Interface replacements in a minibinder against a bacterial N-acetyltransferase domain

The target was a bacterial N-acetyltransferase domain-containing protein.

Target sequence: MISLRSVAESDLRDVLRLNEASVPAVNSVDLQQMQWFAANAAHFRVAENNGRFAGFLVGMRPGTMYASPNYRWFCERYQDFGYIDRVAVAADAQRLGVATALYRDFDASLPRGVEVLTCEVNIEPPNESSMRFHEAFGFRTVGTQSLEHGRKEVALMAKERNR

Starting minibinder sequence: MEKLTPKEIIKKALEAANVDKFKNEDDKKELVEKVKELVEELEKTDSPEKVEDILLEIVEFVIDIGGNVDELEDLIAKYRKYYLNQ

All structures and binding changes described here were computed rather than measured.

1. The predicted binding call for F61G was a large loss. F61, on the binder's third helix, had rested against target R95, which glycine hardly reached. Nearby contacts shifted too, and binder K34 lost its hydrogen bond to the R95 backbone. The ring probably helped seat that arginine, though glycine may also have loosened the helix.

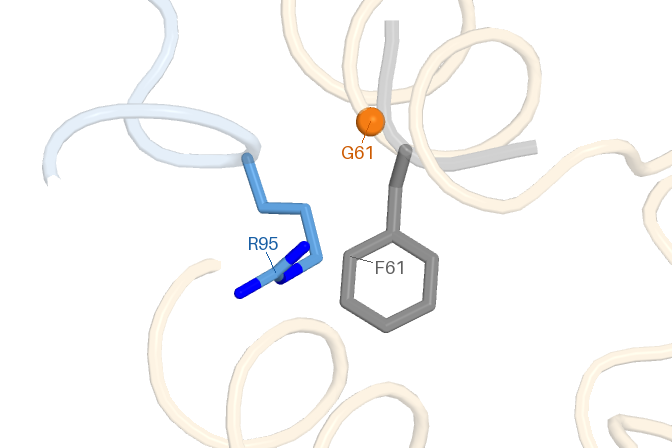
F61G beside target R95, with the old side chain gray, the new one orange and target residues blue. In every panel, a dashed line is a polar contact in that particular model; a bond that most other predictions lack is treated as absent in the text.

2. F61Q came out as strongly affinity-reducing in the prediction. The variant could not be placed reliably on the target, so there were no new contacts to read. Glutamine suits a helix, which suggested that the missing aromatic surface against target R95 mattered in its own right.

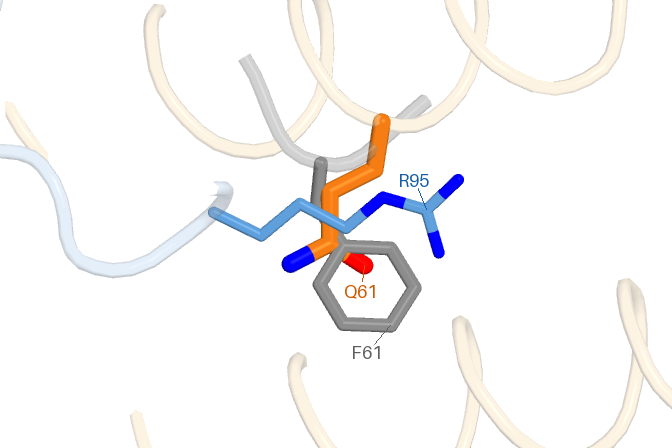
F61Q beside target R95.

3. Per the model, E60N/F61Y/R80I probably impaired recognition severely. In the starting binder, E60 had hydrogen-bonded to target T100, F61 had lain against target R95, and R80 had bonded to the backbone of target A136 and F137. With all three changed and no trustworthy complex, the loss could not be apportioned.

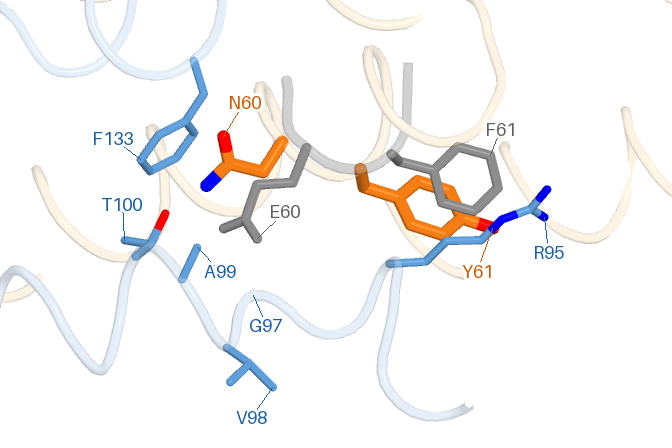
E60N and F61Y, laid onto the earlier design's pose, with target R95, G97 to T100 and F133.

4. For E60A, the computed call was a large loss of binding. The binder's glutamate had fitted against target G97 and F133 while hydrogen-bonding to both the backbone and side chain of T100. The variant's placement was uncertain, but a methyl group cannot make those bonds, and their removal was the likely cause.

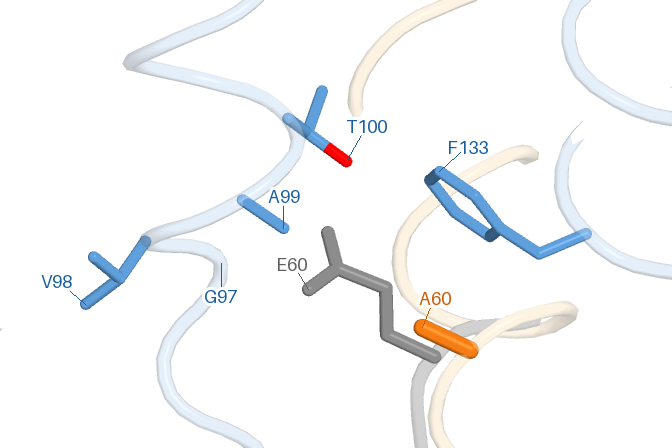
E60A with target G97 to T100 and F133.

5. K34F was predicted to enhance affinity, and it became the best design so far. On the binder's second helix, a hydrogen bond from lysine to the target R95 backbone gave way to a ring against target L96. Binder E60 also gained a bond to the target V98 backbone and contact with A99, while binder D64 lost its salt bridge to R95. Covering the leucine and settling E60 apparently outweighed the polar contacts given up.

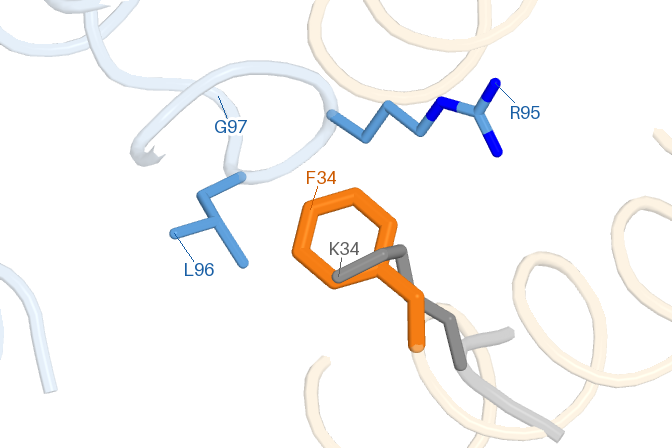
K34F with target R95, L96 and G97.

6. According to the model, F34G/E73D/R80V probably left recognition far poorer than in the K34F design. No dependable complex emerged. The replacements removed the ring on target L96, shortened the acid paired with target R132, and took away the arginine bonded to the target A136 and F137 backbone. Any of these could have contributed.

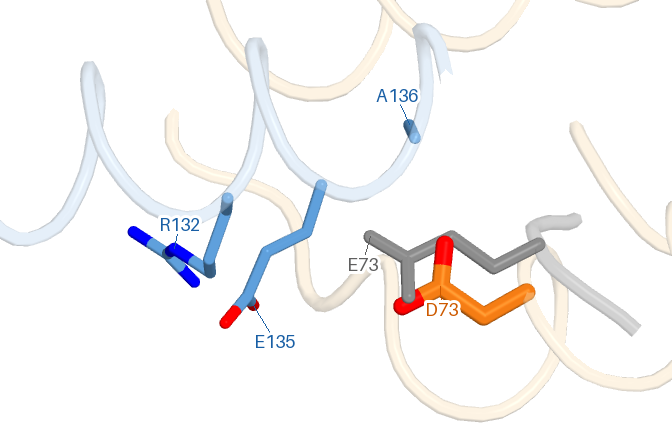
E73D with target R132, E135 and A136.

7. The modelled call for V69W was a large loss of binding. At this binder loop position, tryptophan leaned on target R132 as valine had, and binder E73 lost contact with target A136. The bulk may have been awkward, but so modest a change in contacts did not explain the size of the drop.

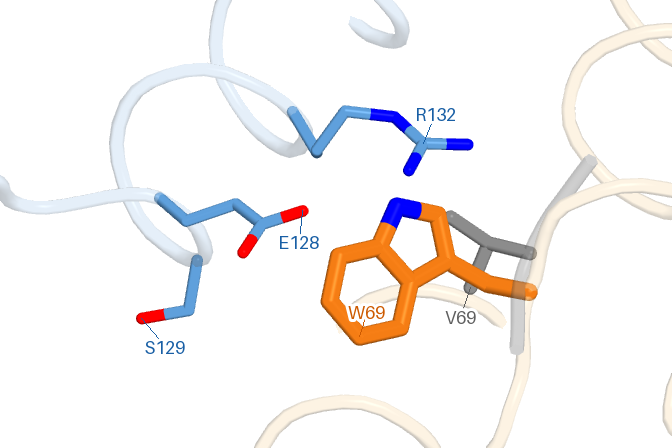
V69W with target E128, S129 and R132.

8. E57L/F61D/E73W was computed to reduce affinity sharply. Binder E57 had lain against target G97 and T100, F61 had met target R95, and E73 had formed a salt bridge with target R132. The variant had no well-defined position. Losing the F61 ring was a plausible contributor, given the earlier single replacements, so little could be concluded about the other two changes.

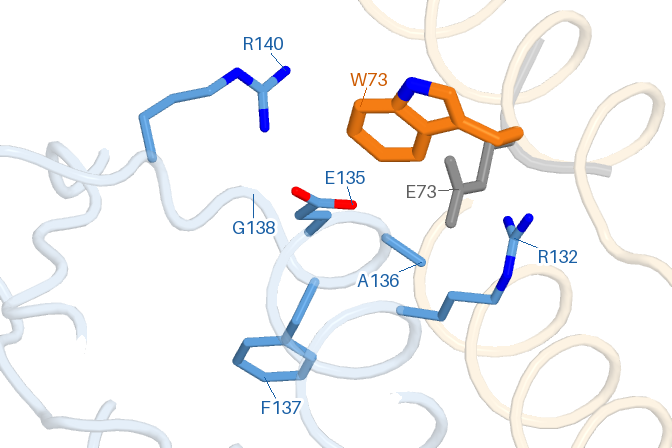
E73W with target R132, E135 to G138 and R140.

9. In the model, E60Y probably weakened recognition greatly. In the best design so far, binder E60 hydrogen-bonded to the backbone of target V98, A99 and T100, and to the T100 side chain. These residues begin a helix, where exposed amide groups and the helix dipole favor a carboxylate. Tyrosine kept only the contact with target F133, and a new bond from binder E57 to T100 evidently did not compensate.

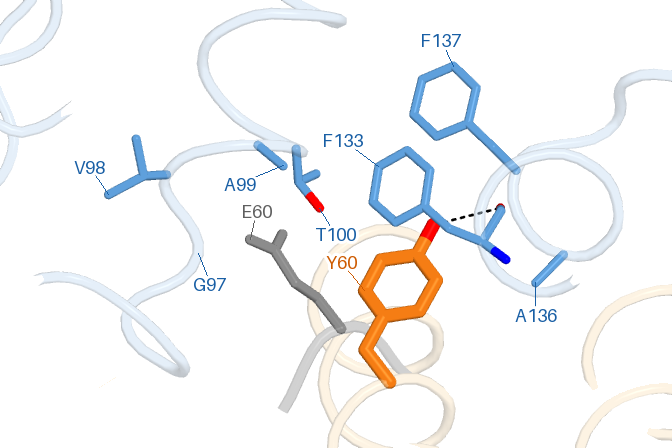
E60Y with target G97 to T100, F133, A136 and F137.

10. The prediction for E57P/E60S/Q86M was a large loss of binding. There was no reliable arrangement to inspect. Proline may have distorted the binder's third helix opposite target G97 and T100, and serine was probably too short to cap the target helix as E60 had. The effect of replacing binder Q86, which had touched target N162, could not be separated out.

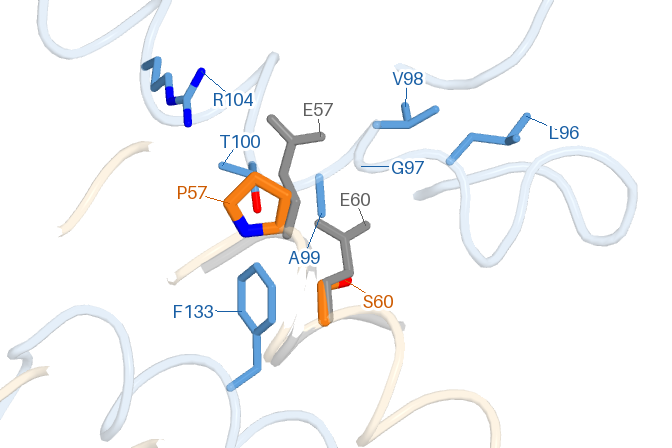
E60S and E57P with target L96 to T100, R104 and F133.

11. E30F/F34R/L56I was predicted to be roughly affinity-neutral and was not carried forward. Binder R34 only grazed target L96, but F30 exchanged the old salt bridge to target R95 for contact with both R95 and L96. Binder I56 met target T100 and F137, where leucine had met A136 and F137. The ring at position 30 may have stood in for the one lost at 34, although no variant tested that alone.

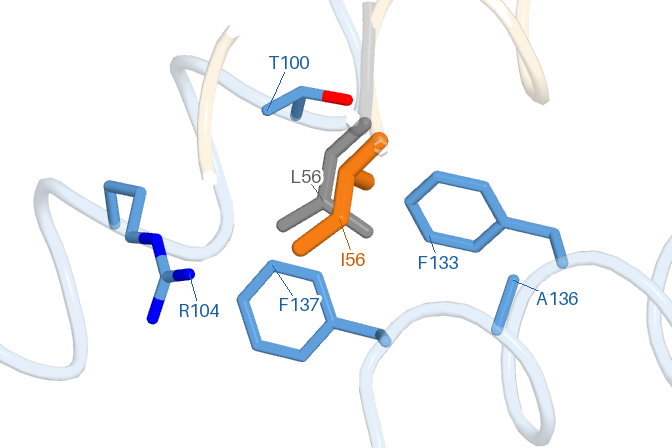
L56I with target T100, R104, F133, A136 and F137.

12. Per the model, E60D probably impaired recognition severely. Aspartate kept the charge and still touched target F133, but lost the hydrogen bonds to target V98, A99 and T100. Binder E57 picked up bonds to target G97 and T100 without rescuing the result. Charge alone therefore seemed insufficient: the carboxylate apparently needed glutamate's extra methylene to reach the helix end.

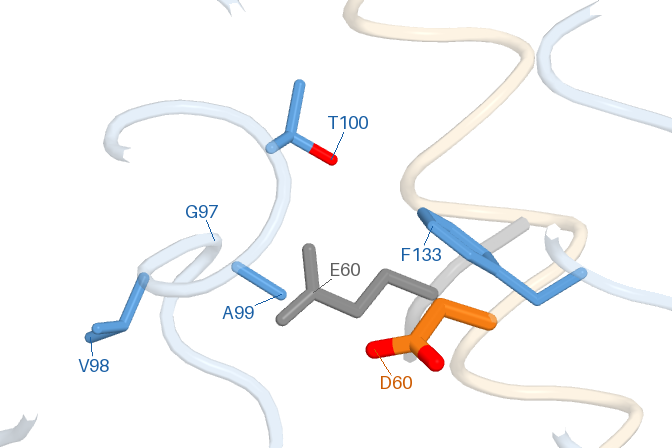
E60D with target G97 to T100 and F133.

13. The computed binding call for V59A/I65A/E73I was a gain, and these replacements joined K34F in the best design so far. E73, on the binder's fourth helix, had paired with target R132 but also sat near the like-charged target E135. Isoleucine lay against R132, E135 and A136, plausibly relieving repulsion while adding nonpolar contact. Binder A59 and A65 largely withdrew from target A136 and R95, respectively, while binder L56 gained contact with target T100, and R80 with target F137. No replacement could be credited individually.

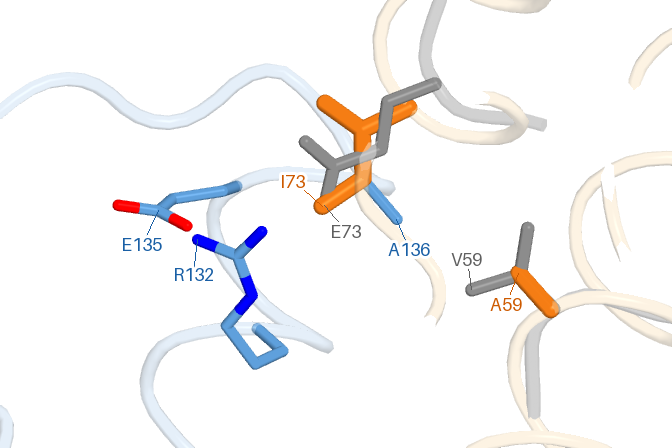
E73I and V59A with target R132, E135 and A136.

14. D53E/L56M/Q86R came out about neutral for predicted affinity and was not kept. Binder E53 preserved the salt bridge to target R104 and added side-chain contact with it, while M56 extended leucine's footprint to target F133. Binder R86 still touched target N162, but lost glutamine's hydrogen bond and brought positive charge near target K159. Gains and costs may have cancelled, or each may have been small.

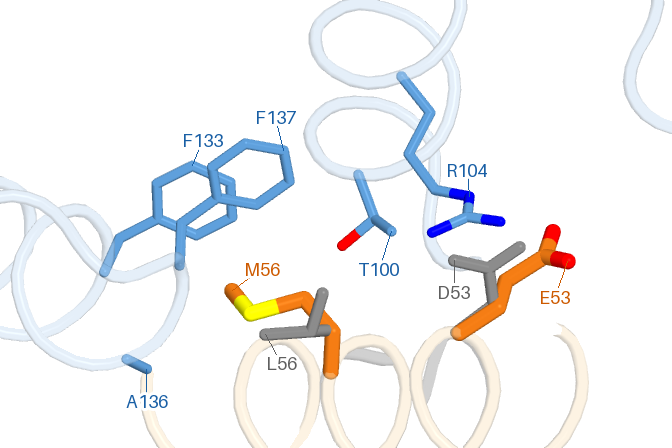
L56M and D53E with target T100, R104, F133, A136 and F137.

15. The model indicated that E60L probably impaired recognition. Leucine retained contact with target F133 but could not hydrogen-bond to the start of the target helix. The decline was less severe than for earlier replacements here, perhaps because leucine suited the neighboring ring, although the rest of the binder had also changed by then.

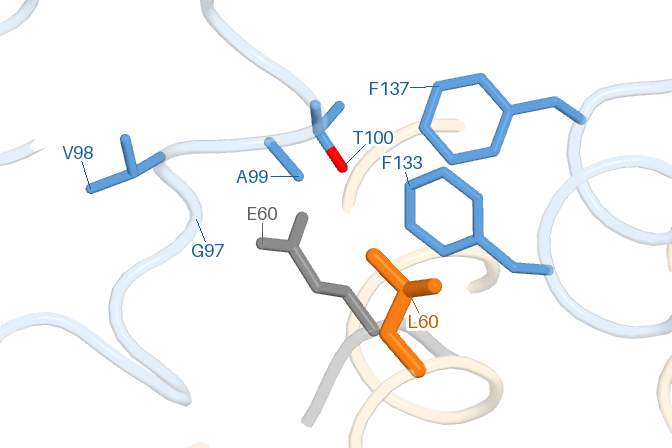
E60L with target G97 to T100, F133 and F137.

16. For E60R, the predicted call was a large loss of binding. Arginine touched target F133 but made none of glutamate's hydrogen bonds, and binder F34 came away from target L96. A positive hydrogen-bond donor was presumably a poor match for a helix end that offered donors of its own.

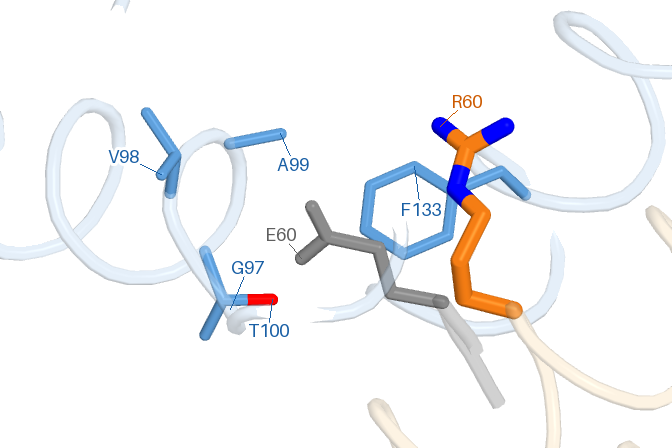
E60R with target G97 to T100 and F133.

The best design overall was variant 13, carrying K34F/V59A/I65A/E73I. Its interface was modelled with confidence, and its predicted binding was far better than that of the starting design.

Final sequence: MEKLTPKEIIKKALEAANVDKFKNEDDKKELVEFVKELVEELEKTDSPEKVEDILLEIAEFVIDAGGNVDELIDLIAKYRKYYLNQ

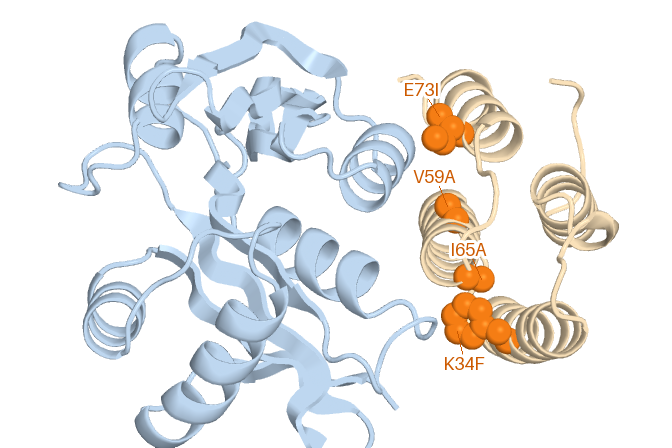
The final complex, with the target pale blue, the binder pale orange and side chains that differ from the start as orange spheres.

The predictions most clearly favored glutamate at binder position 60, capping the target helix at V98 to T100. Shorter, aromatic, aliphatic and basic substitutes all fared worse. They also favored phenylalanine at binder position 61 against target R95, and a hydrophobic ring over target L96, supplied from binder position 34 or possibly 30. Isoleucine at binder position 73, against target R132, E135 and A136, was favored in combination with alanines at 59 and 65.

Around these positions, the preferred design kept binder L56 and I63 on the target helix running from S129 to F137, with binder R80 bonded to the backbone at its end. Binder acids faced the target's arginines: D27 and E30 at R95, E52 and D53 at R104, and D70 at R132. None of these supporting positions was tested alone. The predictions argued against any change to binder E60, even to aspartate, against glycine or glutamine in place of F61, and against tryptophan in place of V69.